Designing an antibody against a DUF1488 protein

The most distinctive residue of this site was the target's N-terminal methionine, tucked between the heavy and light chains of the starting antibody Fv. The target was a DUF1488 domain-containing protein from Ancylobacter mangrovi. Every structure and effect described here came from computational prediction, not measurement.

Target sequence: MWIMALMRVSGEPTFDDETTIRFPMRDATTGQDVTCSISAEALRKKFGAGGDPLRAFMAHRVPIELAVSVRYRRDGTGVHLSATDL

Starting design: VH: QVQLQQSGAELARPGASVKLSCKATGYKFKKFFMQWVKQRPGQGMEWIGAITAGTGVTRYTQKFKGKATLTADKSSSTAFMQLRSLASEDSAVYYCAREGSAKPDDDSEYWGQGTTLTVSS VL: QAVVTQESALTTSPGETVTLTCRSSTGAITTYDLVNWVQEKPDHLFTGLIGGTSNRLPGVPARFSGSLIGDKAALTITGAQTEDEAIYFCALEYNNELVFGGGTKLTVL

Structure prediction before any mutation:
């Protein structure tokens, strides 16, 4: 059975340069830290979030983490996921 | 060839603990998750959790936190599940399963033969 | 806590196409979800069929396919065979846990 290739970890998400939410995850196979990201634009476009991007991220964290995990499993070593093609 | 060989049937009393084993052969044990599943007779399946064999990192379904403890011994390529504070609802067949993974590009899924646990008063 | 629902039983005939479905209590199943399909045959013989919603696992016959249909995940058997008589479970990942459906008993007559 397939489970998420990336695990949620306790690190706080950050909002960089008013454009990007970065959030820590861990490769569930290797235990290596993986930094994932989603743009504020993608949050607005996909989830209709017009307010605080960090709050919008936290409200939609489960589907975002699933999307990043699916892309990570498909692409292998990719650690930077853009939100341009969700 | 990949094989998951589970330990034999267990009979336990309420309140006891049991440690079930799953010996893996035929692949690089450290590179994969080992998952554990509970099936009661005539009931559905319940996912207990998974362990990353190489790192010891675990995930549990909330129901099984505090009930089950997953460990892995890399030197023997064996995964373990300890169940504590046994009760009648813990009577079930328990399976280990290795998931297919795109990393390292081995997508095959393998299941152990199951271990029957009977908890009787 | 997520509840995953499947048909309790379906009946088909050899050569027919049958579709089994998997529904989540948490909302629509989408391309962002990971859906697994597992077959149980008599004497506790488990075989993984589909991983990641639509990926047929190695050695699985081509008649098995996974997809999304509306708000649900689906397992389609195109040209069912008598050896396909089994119980089929879907498992959906939610909040870092797998949640199994109740299983569908498929009868092939």
């Amino acid at each position: 059975m397939w489970i998420m290739a990336l695990m949620r970890v306790s690190g706080e998400p950050t909002f960089d340069d008013e454009t990007t939410i970065r959030f820590p995850m861990r490769d569930a196979t290797t235990g290596q830290d993986v930094t994932c990201s989603i743009s504020a634009e993608a949050l607005r476009k996909k989830f209709g979030a017009g307010g605080d991007p960090l709050r919008a991220f936290m409200a939609h964290r489960v589907p975002i983490e699933l999307a990043v995990s699916v892309r990570y499993r498909r692409d292998g070593t990719g650690v930077h996921l853009s939100a341009t093609d969700l | 060839q990949v094989q998951l060989q589970q330990s034999g049937a267990e009979l336990a009393r309420p309140g006891a603990s049991v440690k079930l084993s799953c010996k893996a052969t035929g692949y690089k044990f450290k590179k994969f998750f080992m998952q554990w599943v509970k099936q009661r007779p005539g009931q559905g399946m319940e996912w207990i959790g998974a362990i990353t064999a190489g790192t010891g990192v675990t995930r549990y379904t909330q129901k099984f936190k505090g009930k089950a403890t997953l460990t892995a011994d890399k030197s023997s390529s064996t995964a373990f599940m300890q169940l504590r504070s046994l009760a009648s609802e813990d009577s079930a067949v328990y399976y280990c399963a290795r998931e297919g993974s795109a990393k390292p590009d081995d997508d095959s899924e393998y299941w152990g033969q199951g271990t029957t646990l009977t908890v009787s008063s | 806590q997520a509840v995953v629902t499947q048909e309790s039983a379906l009946t088909t005939s050899p050569g027919e196409t049958v579709t089994l479905t998997c529904r989540s209590s948490t909302g629509a199943i989408t391309t962002y979800d990971l859906v697994n399909w597992v077959q149980e045959k008599p004497d506790h013989l488990f075989t993984g069929l589909i991983g990641g919603t639509s990926n047929r696992l190695p050695g699985v016959p081509a008649r098995f396919s996974g997809s999304l249909i509306g708000d649900k995940a689906a397992l389609t058997i195109t040209g069912a065979q008598t050896e396909d008589e089994a119980i089929y479970f879907c498992a959906l990942e939610y909040n870092n846990e797998l949640v199994f459906g109740g299983g569908t008993k498929l009868t092939v007559l």

Numbering is sequential along each chain. Binder residues are marked heavy-chain or light-chain, and unmarked residues are the target's. Each mutant was built on and compared with the reference, the best design up to that point.

Mutant 1. Heavy-chain E99R changed a CDR-H3 glutamate that paired with R73 and hydrogen-bonded to the I3 backbone, while light-chain G51N changed a glycine grazing W2. The pair seemed to diminish predicted affinity. No reliable binding mode emerged, perhaps because a positive charge now faced R73.

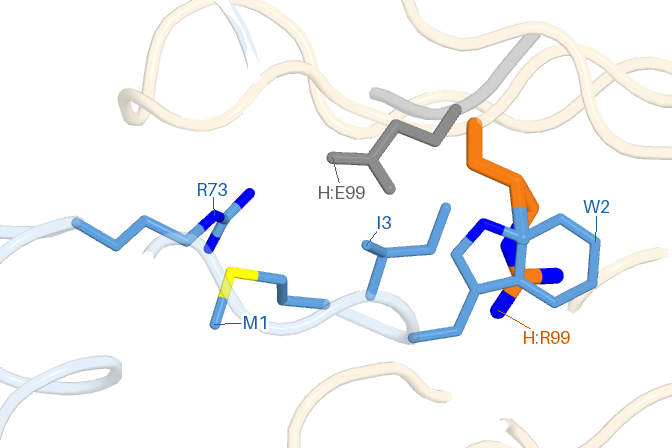
Heavy-chain E99R near M1, W2, I3 and R73, with the old side chain gray, the new one orange and target residues blue. These views use one predicted model apiece and draw its polar contacts as dashes; the text counts only contacts that most of the models share.

Mutant 2. Heavy-chain E109L, light-chain N36I and light-chain E93L replaced residues that hydrogen-bonded to the backbone of M1, W2 and M4, respectively. The call was that predicted binding went down. The binder could not be placed with confidence. Hydrocarbon side chains cannot make those bonds, which may have left the target's backbone unsatisfied.

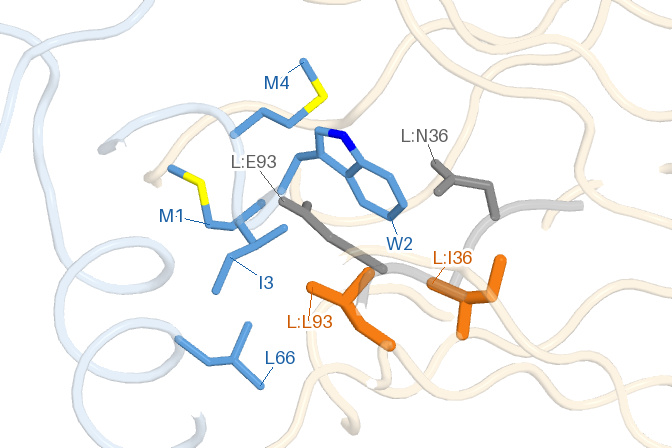
Light-chain E93L and N36I beside M1 through M4 and L66.

Mutant 3. The binder was altered by heavy-chain E109D and light-chain E93W, at residues bonded to the M1 and M4 backbone, respectively. Its modelled grip stayed about as it was, and the reference stood. The aspartate kept the M1 bond, while the tryptophan lay against I3 and M4 without hydrogen-bonding, suggesting that this M4 bond was dispensable.

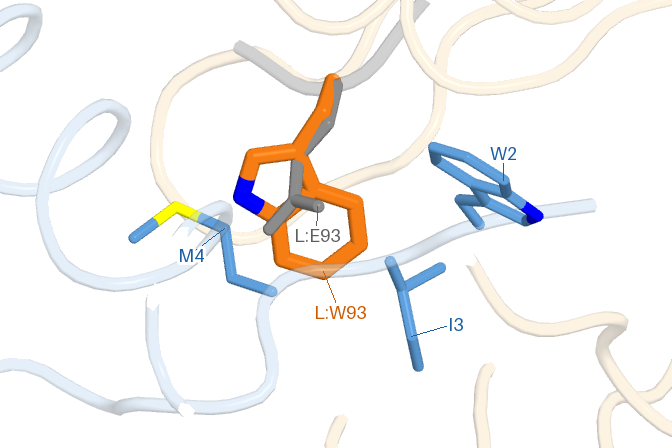
Light-chain E93W beside W2, I3 and M4.

Mutant 4. Heavy-chain F33L changed a CDR-H1 ring resting on I3 and A28, and heavy-chain T52L removed a CDR-H2 hydrogen bond to the A28 backbone. They seemed to leave predicted affinity intact and were not kept. The binder shifted, bringing both leucines against R74, so new contacts may have offset those lost.

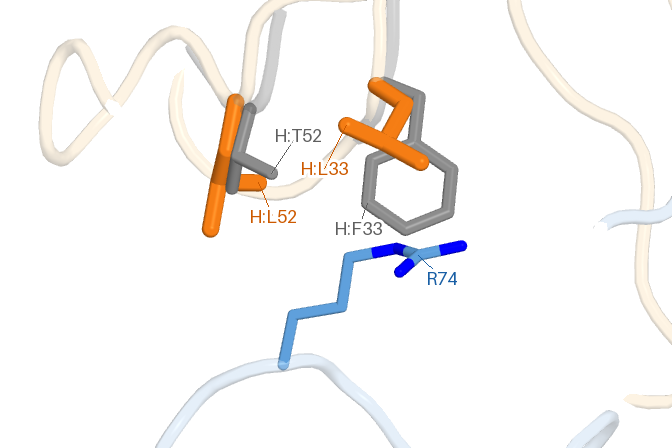
Heavy-chain F33L and T52L with R74, the old binder overlaid on the new pose.

Mutant 5. Heavy-chain R59F replaced an arginine bonded to the M4 backbone. Light-chain N95D and L98P changed CDR-L3 residues that brushed V62 and packed against M1 and I3, respectively. Computed binding was down. With no dependable structure, the cause was uncertain, though a lost hydrogen bond or a proline-distorted loop was plausible.

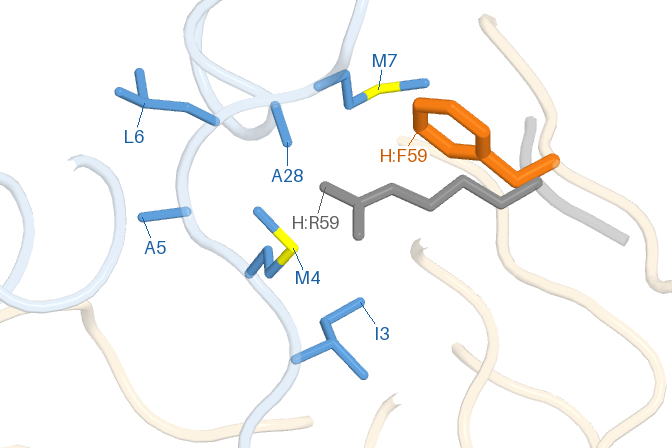
Heavy-chain R59F near I3, M4 and M7, overlaid on the earlier pose.

Mutant 6. Heavy-chain S101K lengthened a serine that skimmed R73, and light-chain E93Y replaced the glutamate contacting I3 and M4. The predicted grip tightened, and this became the reference. The tyrosine covered I3 and M4, the lysine lay against R74 despite their like charges, and heavy-chain E99 switched from R73 to R74. An aromatic ring probably suited that hydrophobic patch, although neither edit was tested alone.

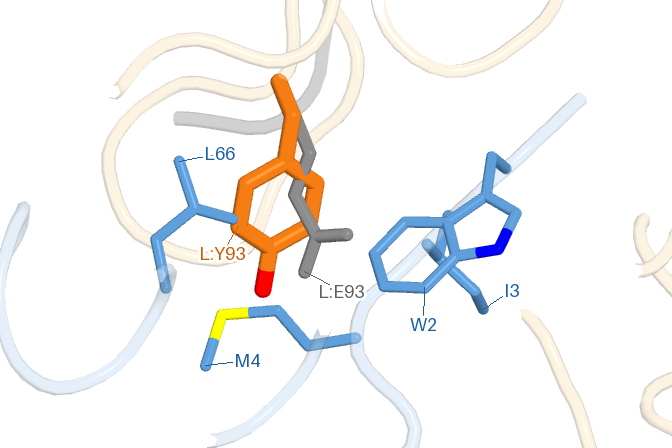
Light-chain E93Y among W2, I3, M4 and L66.

Mutant 7. Light-chain N36R changed the asparagine that touched M1 and bonded to the W2 backbone, while light-chain Y93I removed the ring over I3 and M4. Together they seemed to diminish modelled affinity sharply. No credible pose remained. A long, charged arginine may have been hard to fit beside M1.

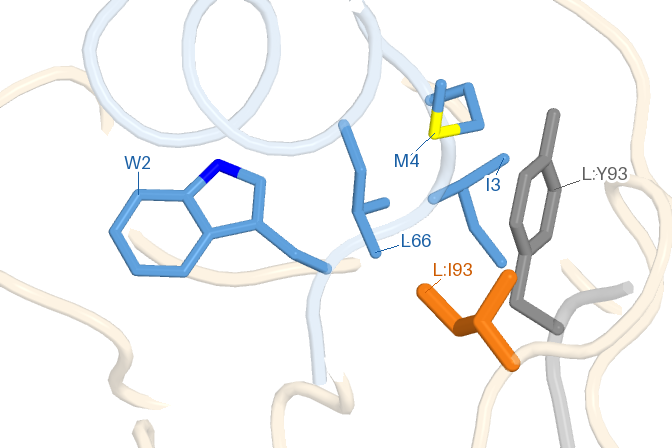
Light-chain Y93I among W2, I3, M4 and L66.

Mutant 8. Heavy-chain T52A trimmed the threonine bonded to the A28 backbone, while heavy-chain P104R and light-chain S54D changed residues without lasting target contacts. Predicted binding was up, and all three entered the reference. The alanine still touched T29, heavy-chain T55 picked up the A28 bond, and heavy-chain E99 returned to R73. Neither new charged residue made steady contact, so the gain had no clear source.

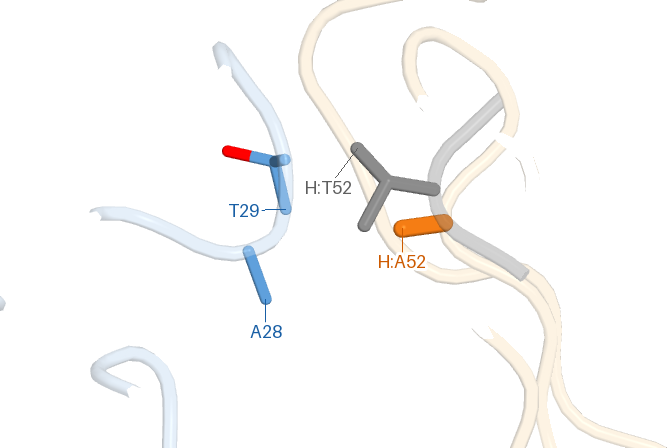
Heavy-chain T52A beside A28 and T29.

Mutant 9. The binder was altered by light-chain G51P, at the edge of W2, and light-chain L98F, against M1 and I3. Its computed grip was essentially unchanged, so neither was retained. The proline met M1 and W2, while the phenylalanine kept M1 but lost I3, apparently an even exchange of hydrophobic packing.

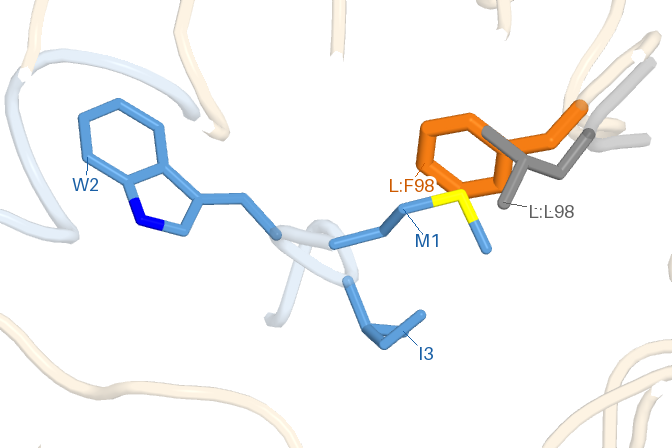
Light-chain L98F beside M1, W2 and I3.

Mutant 10. Heavy-chain E99K reversed the charge paired with R73, and light-chain G52P replaced a CDR-L2 glycine grazing W2. They seemed to diminish predicted affinity greatly. Again no trustworthy pose appeared. Repulsion from R73 would fit both this mutant and mutant 1, but each also lost a glycine near W2.

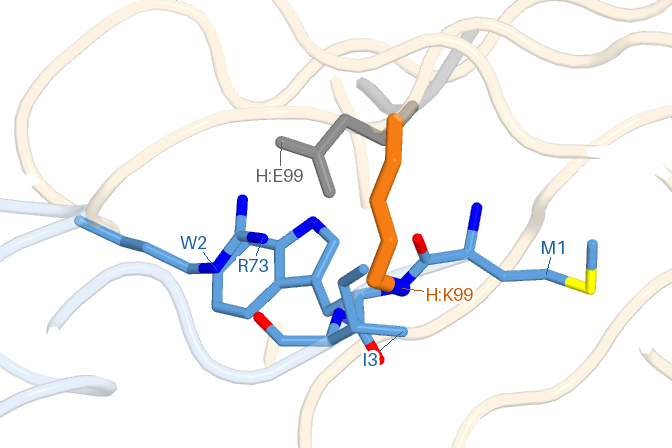
Heavy-chain E99K near M1, W2, I3 and R73, overlaid on the earlier pose.

Mutant 11. Heavy-chain G54E, T55A and R59K changed CDR-H2 residues that, respectively, grazed T29, bonded to the A28 backbone and bonded to the M4 backbone. The call for modelled binding was down. The glutamate reached T30 and the alanine made a backbone bond with T29, but the lysine only brushed I3 and M4. Losing the original hydrogen bonds probably outweighed these additions.

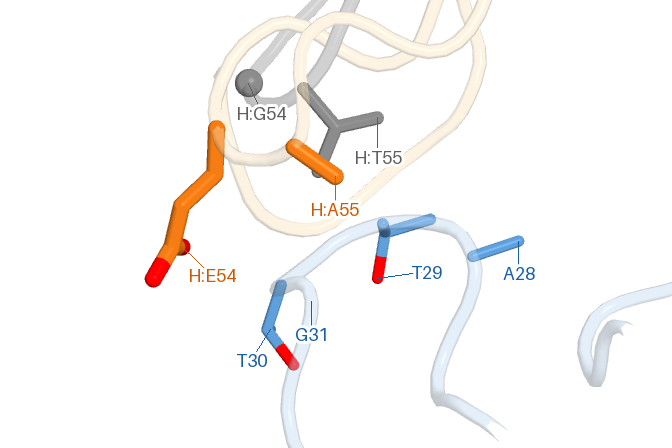
Heavy-chain T55A and G54E along A28 through G31.

Mutant 12. Light-chain Y32L changed a CDR-L1 tyrosine then resting on F47 and P63, and light-chain L57Y changed a CDR-L2 leucine against W2. The predicted grip tightened, giving a new reference. The new leucine settled on helix residues L66 and A67, and the new tyrosine hydrogen-bonded to W2. Either a snugger helix fit or that polar bond could have helped.

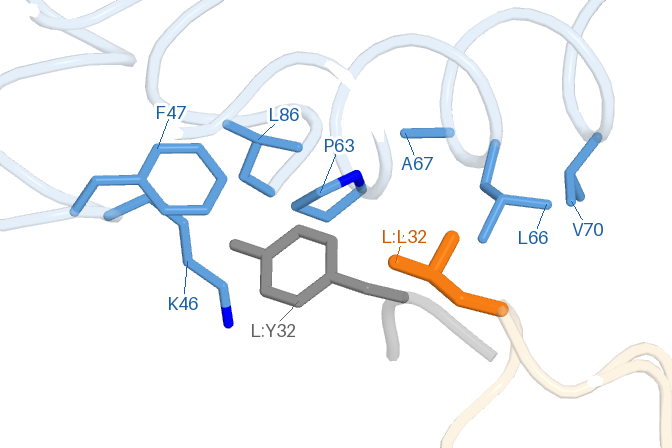
Light-chain Y32L near F47, P63, L66 and A67.

Mutant 13. Heavy-chain A53P changed a residue with no persistent target contact, and light-chain T31E changed one skimming V70. They seemed to enhance computed affinity and joined the reference. The glutamate formed a salt bridge with R74, a likely benefit, though the proline, still out of contact, may have stiffened CDR-H2.

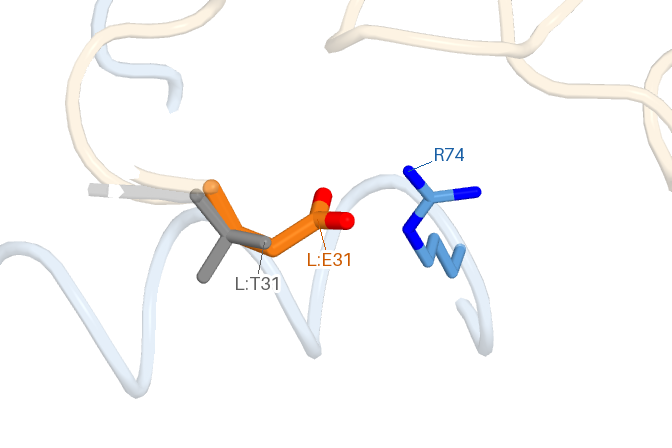
Light-chain T31E with R74.

Mutant 14. Heavy-chain A50W enlarged a residue just reaching I3, and light-chain G52F replaced a glycine whose backbone bonded to R74. Predicted binding was far down. The tryptophan contacted I3 and A28 and the phenylalanine contacted W2, but hydrogen bonds to R74 and M4 disappeared. The added bulk probably pushed neighboring contacts apart.

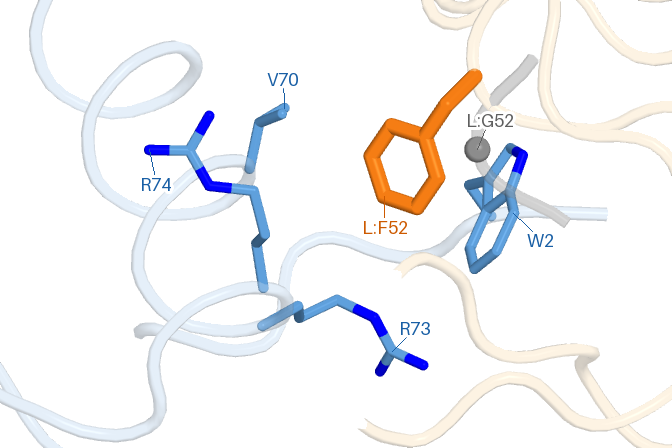
Light-chain G52F near W2, V70, R73 and R74.

Mutant 15. The binder was altered by light-chain L34D, where leucine touched W2, I3 and V70, and light-chain Y57D, where tyrosine packed against and bonded to W2. Its modelled grip loosened. The first aspartate kept only V70 and the second scarcely reached W2. Short, charged side chains were probably poor cover for this hydrophobic surface.

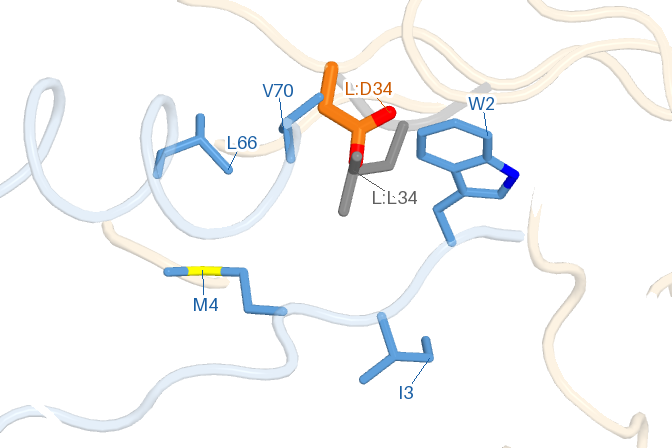
Light-chain L34D among W2, I3, M4, L66 and V70.

Mutant 16. Heavy-chain G100S changed a glycine lightly touching M1, W2 and R73, and light-chain L98I reshaped the leucine against M1 and I3. They seemed to diminish predicted affinity. The isoleucine kept both partners and the serine made a backbone bond with R73, but heavy-chain A102 lost W2 and heavy-chain R104 lost its bond to R74. CDR-H3 may have rearranged unfavorably.

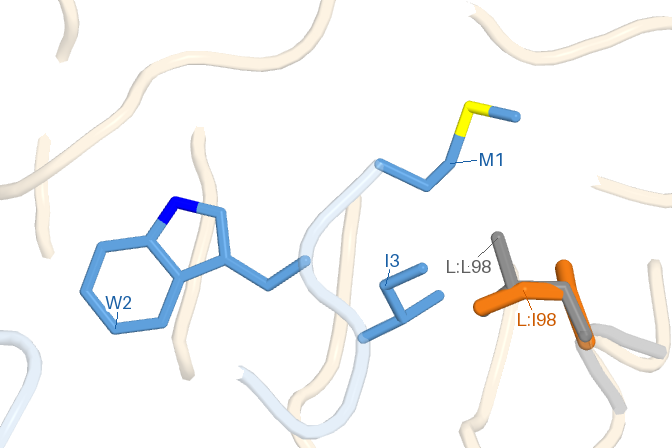
Light-chain L98I beside M1, W2 and I3.

Mutant 13 was the best overall, with a confidently modelled interface and far better predicted binding than the start. It carried heavy-chain T52A, A53P, S101K and P104R, and light-chain T31E, Y32L, S54D, L57Y and E93Y.

Final design: VH: QVQLQQSGAELARPGASVKLSCKATGYKFKKFFMQWVKQRPGQGMEWIGAIAPGTGVTRYTQKFKGKATLTADKSSSTAFMQLRSLASEDSAVYYCAREGKAKRDDDSEYWGQGTTLTVSS VL: QAVVTQESALTTSPGETVTLTCRSSTGAITELDLVNWVQEKPDHLFTGLIGGTDNRYPGVPARFSGSLIGDKAALTITGAQTEDEAIYFCALYYNNELVFGGGTKLTVL

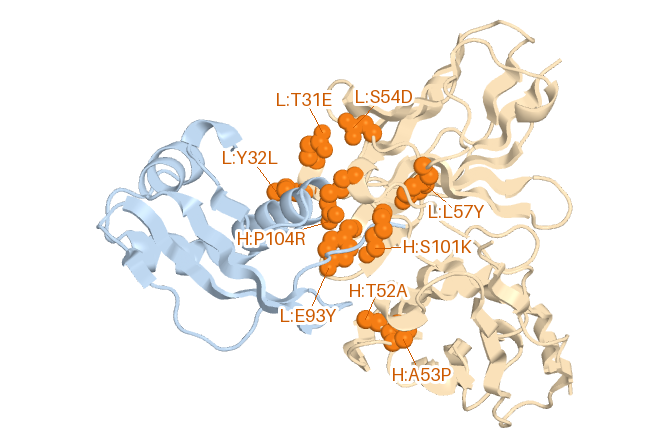
The final complex, with the target pale blue, the binder pale orange and side chains differing from the start as orange spheres.

Because edits always came in groups, individual preferences remained inferences. The predictions favored enclosing M1 through M4, with polar partners for their backbone at heavy-chain Q35, R59 and E109 and light-chain N36. For the nearby hydrophobic side chains, they favored leucines at light-chain 32, 34 and 98 and tyrosines at light-chain 57 and 93. Acids suited the arginines, with heavy-chain E99 facing R73 and light-chain E31 and D54 facing R74, while heavy-chain T55 held the A28 backbone. The predictions argued against a positive charge at heavy-chain 99, aspartates against W2 and I3, replacing light-chain N36, and crowding the small residues at heavy-chain 50 and light-chain 52.